Scientist: The target is an anti-sigma factor antagonist from Alphaproteobacteria, and its site is a mostly helical surface facing a 93-residue minibinder.

The target sequence is MDLTTEHQGNQFTAFLSGQLKYQDNTEFRRLIEEINAAKVRNCVFDLSQLTAIDSAGLGMLVIASDNSETHGWEIVLRGVKGQVRKVLDLSRFDKLMTVIPDPSGE

The starting binder is SAEEDLRAAFRFAKRQLRALKEAGRPLTAEVYEKIRRVMERGRNGVSSPAYADAADTFLIMLRRFYGREGLTDEERDFFHQFLIDFIDLFLAQ

This is the structural model for those sequences.
Amino acid sequence: MDLTTEHQGNQFTAFLSGQLKYQDNTEFRRLIEEINAAKVRNCVFDLSQLTAIDSAGLGMLVIASDNSETHGWEIVLRGVKGQVRKVLDLSRFDKLMTVIPDPSGE
Amino acid sequence: SAEEDLRAAFRFAKRQLRALKEAGRPLTAEVYEKIRRVMERGRNGVSSPAYADAADTFLIMLRRFYGREGLTDEERDFFHQFLIDFIDLFLAQ
């Protein structure tokens, strides 16, 4: 996974690219700590450049949702498409957080 | 060791989830509590951050998906396989 971040006012944006897999756990946990410390109202995870997610990657998003509740920020996934969208749909992530599909389609 | 005990706890959880998946049955309160107790015991015994993180993640996922209503058979089957795959990814480390 490649990761870039942007913090503007009360919004934190994390741009994820490549694949979100087990080896990304340490980096993702550090990202969550950074978001918690930023004391933002919202965090957007932009997944538009993410091509694959495995079971550990889904677990990381669950951890993000758990932390958002604990630390009082709102979590949004945007740009979901392809394999990532199919996996999130089957796992009903819409029941855990706001999921905005990529407007250009699957 | 405590790490071997946690790995055994994960194998126990996998067996329970696999049985539910094969039977086409939901995660009942009885099975959820059985898995939770075994996993928490294993979790509380480890000091390694990697092992603790894996156990914590699994328990949060298990709790978050337990009790989900309105799931289709496909969604339930995916959920069980999703948890099994997580365990397999951890045990392969």

How do they meet?

Colleague: Binder helix 3 crosses the target's Gly59, Val62 and Ile63, with Arg29 at one end and Asp66 and Glu69 at the other. Helix 4 runs from the target's Leu90 and Arg92 past Ser55 to Tyr22. These structures are predictions, and every change in binding is a computed assessment of them, not a measurement. Each design is compared with the template, meaning the best design so far.

Scientist: What does Thr57 to Glu do to the starting binder?

Colleague: It scores below the template. In helix 3, threonine hydrogen-bonds to target Arg29 and rests against Gly59 and Ile63. Glutamate may be too long and charged for that spot, but this design cannot be placed reliably on the target, so its contacts are unknown.

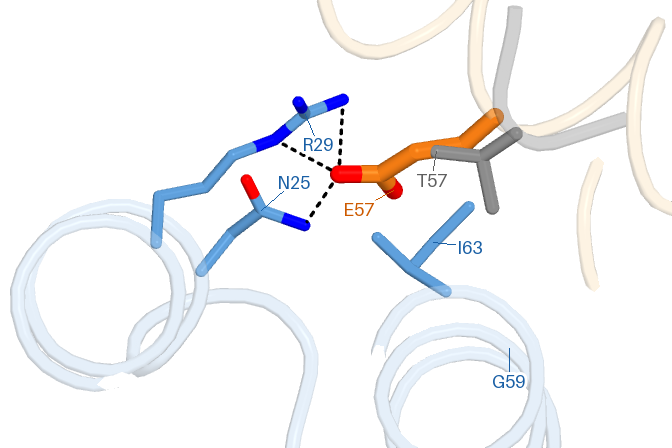
Thr57 to Glu, with the old side chain gray, the new one orange, and target Asn25, Arg29, Gly59 and Ile63 blue. Throughout, dashed lines are the polar contacts of just the one model drawn; the text counts only contacts that most of the models share.

Scientist: And Arg68 to Leu, in the loop after helix 3?

Colleague: Predicted affinity rises sharply, and this becomes the template. Arginine lies against target Lys95 and Leu96. Leucine keeps only Lys95, and binder Arg64 stops packing against target Asp66. The gain probably comes from removing a positive charge beside the lysine while still touching its hydrocarbon stem.

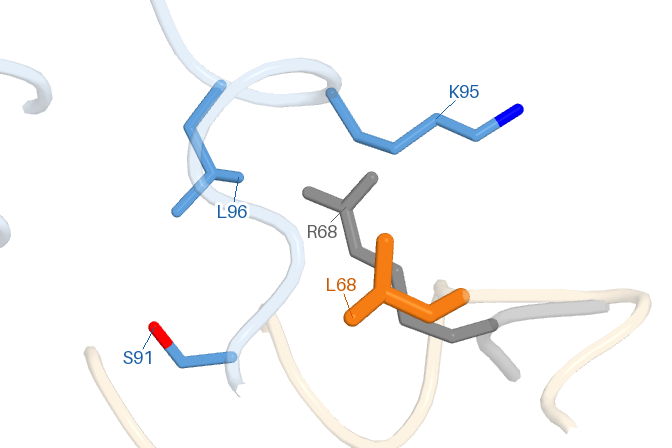
Arg68 to Leu, beside target Ser91, Lys95 and Leu96.

Scientist: What about Leu89 to Tyr, in helix 4?

Colleague: That design scores far below the template. Leucine fits against target Asp54, Ser55 and Ala56, where a loop enters a helix. Tyrosine retains only Asp54, which suggests its long, rigid ring suits that corner poorly.

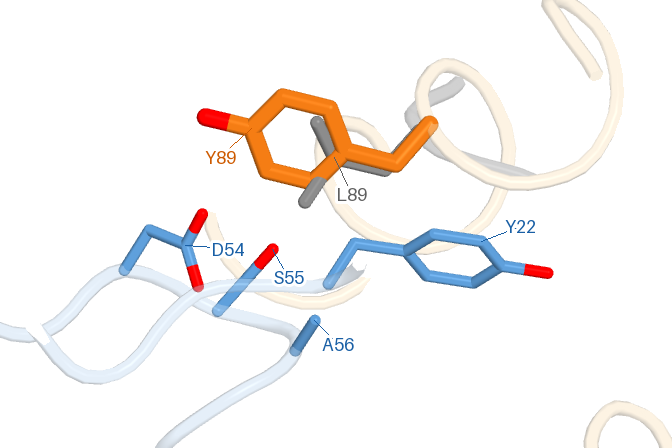
Leu89 to Tyr, with target Tyr22, Asp54, Ser55 and Ala56.

Scientist: How does Ile60 to Ala fare in helix 3?

Colleague: It scores far above the template and is carried forward with Leu68. Isoleucine presses on target Val62 and Asp66, whereas alanine only grazes them and Ile63. Binder Leu89 also loses contact with target Ser55. Lost contacts alone don't explain a gain, but a smaller side chain may relieve crowding around the charged aspartate.

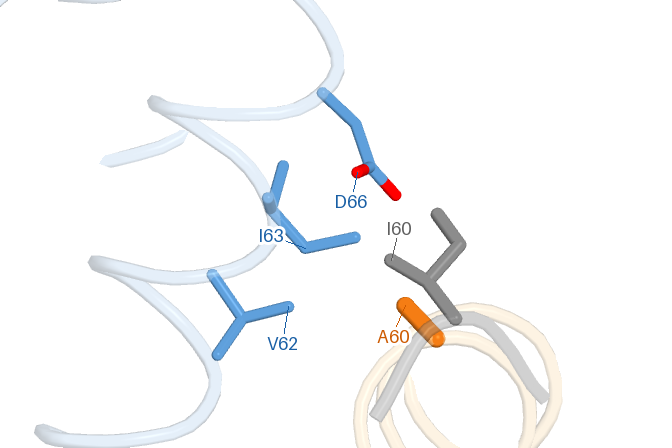
Ile60 to Ala, facing target Val62, Ile63 and Asp66.

Scientist: Back in helix 4, what follows from Phe86 to Tyr?

Colleague: Predicted affinity is essentially unchanged, so phenylalanine stays. Both residues touch target Tyr22, Ser55 and Ala56 and make a backbone hydrogen bond with Ser55. The added hydroxyl seems to contribute little.

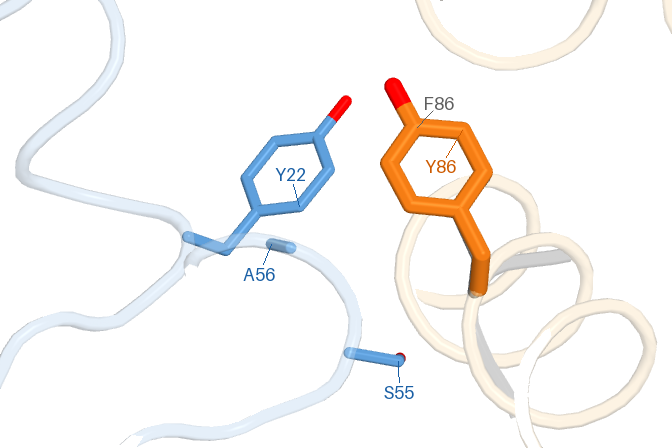
Phe86 to Tyr, near target Tyr22, Ser55 and Ala56.

Scientist: And Phe86 to Asn?

Colleague: Predicted affinity falls. The backbone hydrogen bond survives, but packing against target Tyr22, Ser55 and Ala56 disappears, and binder Leu89 loses target Asp54. Taken with the tyrosine design, this suggests that the ring's broad surface is what matters.

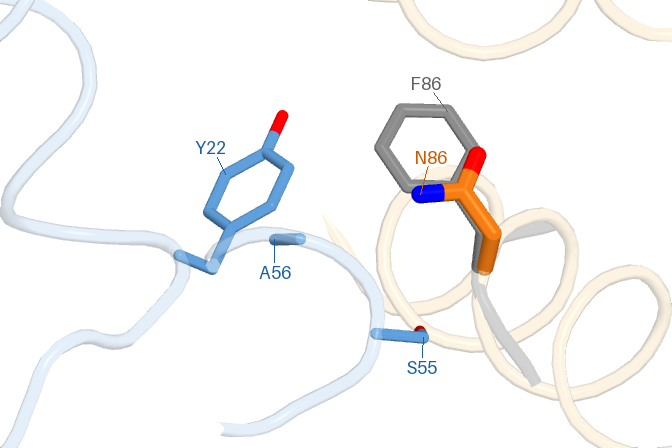
Phe86 to Asn, near target Tyr22, Ser55 and Ala56.

Scientist: What happens next door, with Asp85 to Pro?

Colleague: Predicted affinity falls steeply. Either residue merely brushes target Ser55, though binder Leu89 loses its contact with target Asp54. Proline lacks the backbone hydrogen that a helix uses for bonding, so it probably disturbs helix 4.

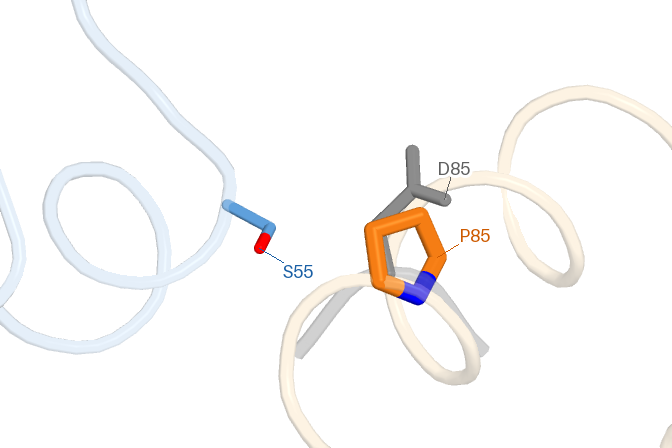
Asp85 to Pro, beside target Ser55.

Scientist: How about Arg63 to Ala, in helix 3?

Colleague: The design scores below the template. Arginine forms a salt bridge with target Asp66, while alanine has no lasting contact, and binder Met61 loses target Val62 too. The charge pair may also steady the nearby packing.

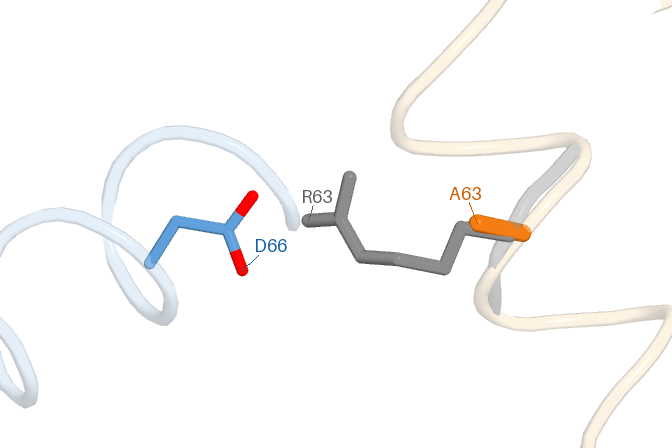
Arg63 to Ala, opposite target Asp66.

Scientist: Where does Asp85 to Tyr land?

Colleague: It scores below the template. Tyrosine makes fuller contact with target Ser55, and the backbone hydrogen bond to that serine shifts from binder Phe86 to Phe82. The added contact apparently doesn't make up for losing aspartate.

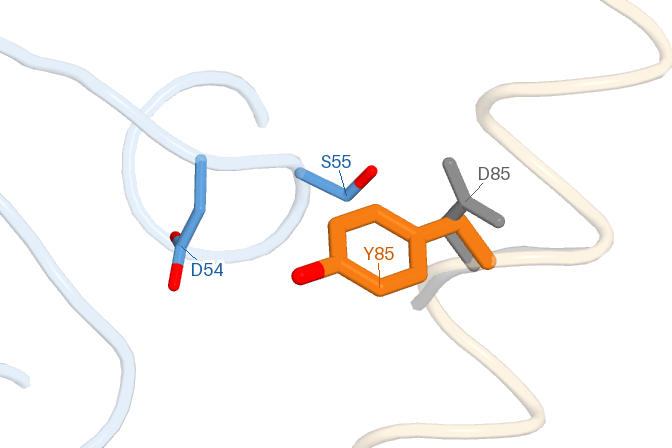
Asp85 to Tyr, with target Asp54 and Ser55.

Scientist: And Asp85 to Leu?

Colleague: Predicted affinity falls. Like aspartate, leucine hardly reaches target Ser55. Binder Phe82 gains target Asp54 and Val87, while binder Leu89 loses Asp54. The contacts give no common explanation for the three substitutions here, though a largely exposed position might prefer a charged side chain.

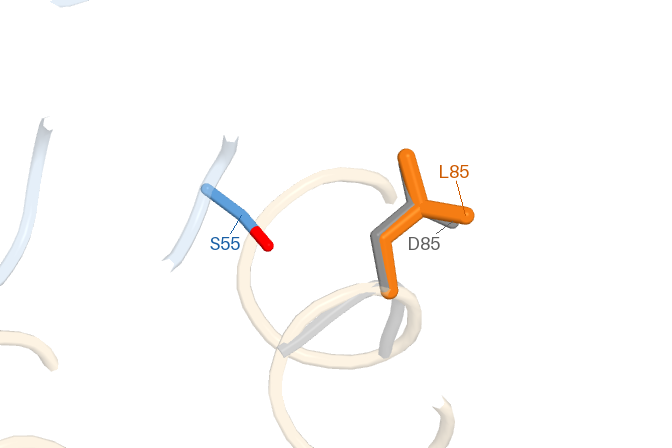
Asp85 to Leu, beside target Ser55.

Scientist: What does Phe90 to Val do, late in helix 4?

Colleague: It scores about level with the template and isn't kept. Both side chains touch target Tyr22, so a smaller nonpolar group seems sufficient.

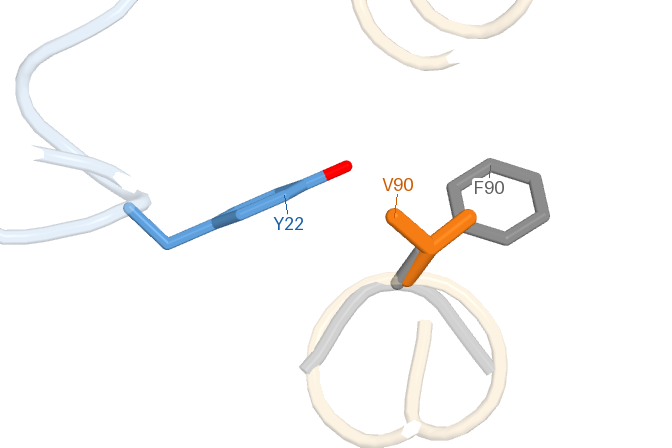
Phe90 to Val, next to target Tyr22.

Scientist: Toward that helix's other end, what about Glu75 to Asp?

Colleague: It scores far below the template. The salt bridge to target Arg92 remains, but both this residue and binder Glu74 lose target Leu90. Binder Arg64 gains target Val62 and binder Leu68 gains target Leu96, without making up the difference. Glutamate's extra carbon probably lets it pair with the arginine while keeping helix 4 against the target.

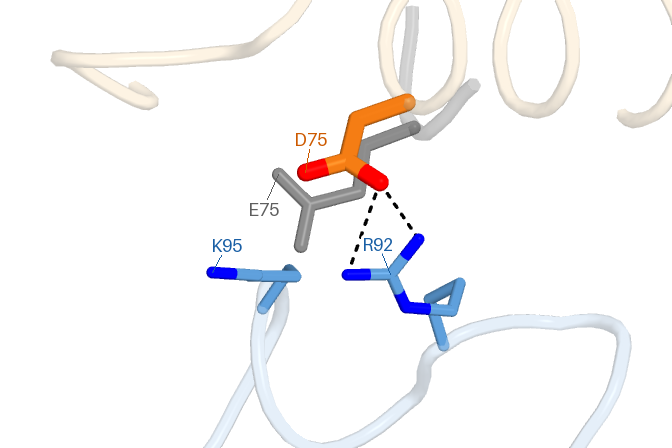
Glu75 to Asp, with the old binder overlaid on the new pose, near target Arg92 and Lys95.

Scientist: And its neighbour, Glu74 to Trp?

Colleague: Predicted affinity falls with that substitution. Glutamate leans on target Leu90, presumably through its hydrocarbon portion. Tryptophan, despite its large nonpolar surface, finds no consistent contact with the target.

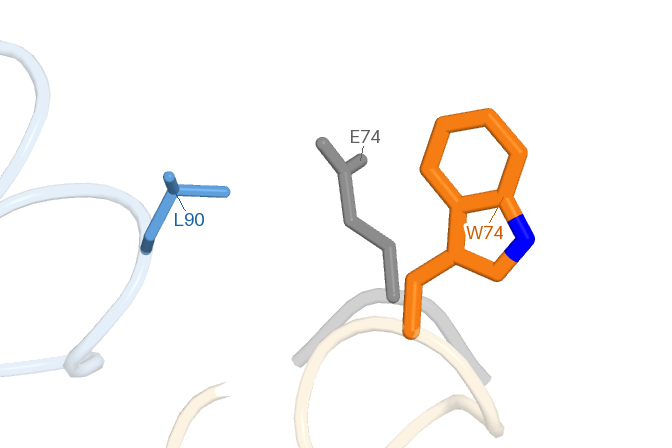
Glu74 to Trp, near target Leu90.

Scientist: What comes of Met61 to Gln, in helix 3?

Colleague: There is a large fall in predicted affinity. Methionine covers target Gly59 and Val62, whereas glutamine only skims Val62 and Leu96. Binder Asp53 and Thr57 also lose their hydrogen bonds to target Arg29, and Asp53 its packing there. Glycine leaves room for a nonpolar side chain, and filling that room may anchor this stretch of helix 3.

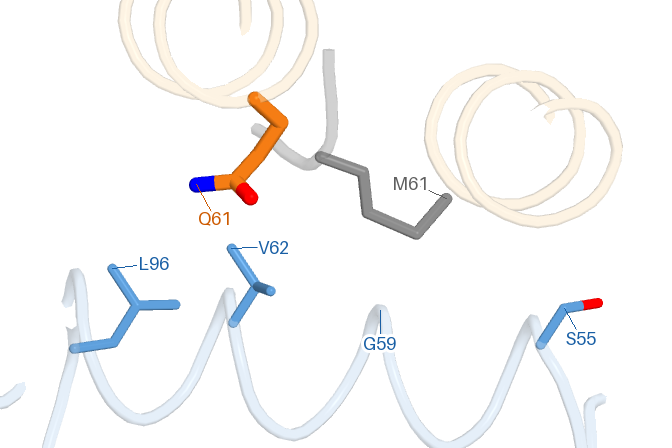
Met61 to Gln, among target Ser55, Gly59, Val62 and Leu96.

Scientist: How does Phe78 to His compare, in helix 4?

Colleague: Predicted affinity holds roughly steady, and the template stays. Phenylalanine contacts target Leu58, Val87, Leu90 and Ser91. Histidine keeps the last two and adds a hydrogen bond to Ser91, which may offset the lost packing.

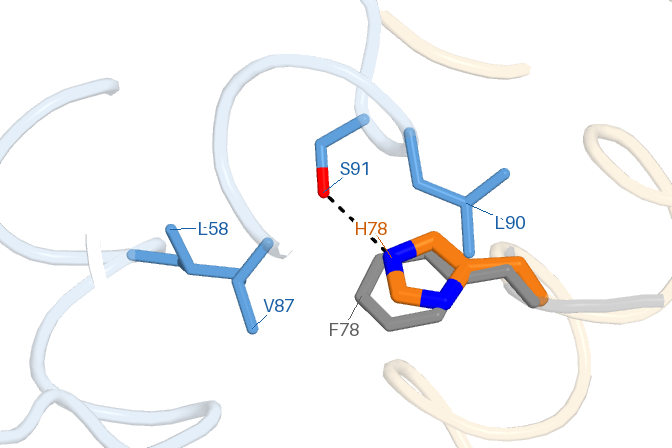
Phe78 to His, with target Leu58, Val87, Leu90 and Ser91.

Scientist: One turn along, what about Phe82 to Val?

Colleague: This design scores above the template and replaces it. Valine keeps the contacts with target Ser55 and Leu58 and takes over the backbone hydrogen bond to Ser55 from binder Phe86. Binder Arg64 also gains target Val62. Less bulk may let the helices settle more comfortably.

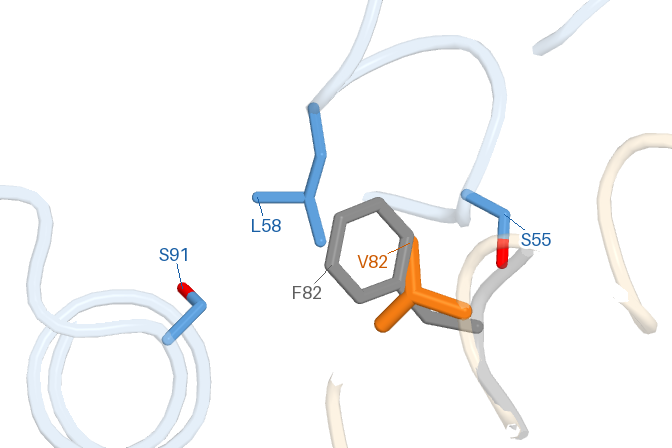
Phe82 to Val, facing target Ser55, Leu58 and Ser91.

Scientist: And Leu68 to Met, in the loop?

Colleague: The two score about the same, so leucine remains. Methionine adds target Arg92 and Leu96 to the Lys95 contact, and binder Glu69 gains a backbone hydrogen bond to that lysine. Being uncharged seems to matter more here than touching more residues.

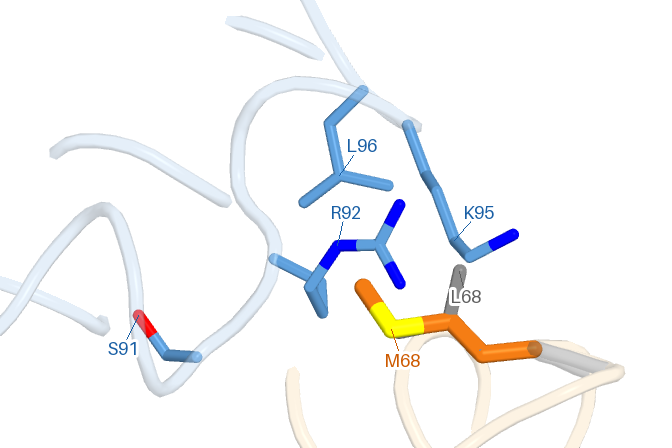
Leu68 to Met, beside target Ser91, Arg92, Lys95 and Leu96.

Scientist: Which design is best overall?

Colleague: The one combining Arg68 to Leu, Ile60 to Ala and Phe82 to Val. It scores far above the start, and its interface is predicted with confidence.

Its sequence is SAEEDLRAAFRFAKRQLRALKEAGRPLTAEVYEKIRRVMERGRNGVSSPAYADAADTFLAMLRRFYGLEGLTDEERDFFHQVLIDFIDLFLAQ

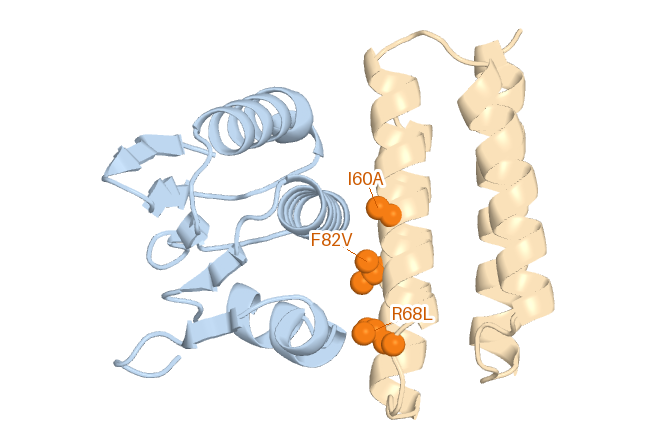
The whole final complex, with the target pale blue, the binder pale orange, and side chains that differ from the start as orange spheres.

Scientist: So what does this target want from a binder?

Colleague: In helix 3, the predictions favor nonpolar Met61 over target Gly59 and Val62, compact Thr57 bonding to target Arg29, and Arg63 pairing with target Asp66. Binder Asp53 and Arg64 form further salt bridges, though no substitution tests them. In helix 4, they favor Glu74 and Glu75 against target Leu90, with Glu75 also pairing with target Arg92, then an aromatic ring at binder position 86 and leucine at 89. Binder position 78 tolerates histidine, and 90 tolerates valine.

They also favor modest size at binder positions 60 and 82, an uncharged, nonpolar residue at 68, and aspartate at 85. They disfavor arginine beside target Lys95 and, in the binder, polar replacements for Met61 or Phe86's ring, a shorter acid at 75, large rings at 74 or 89, and proline within helix 4.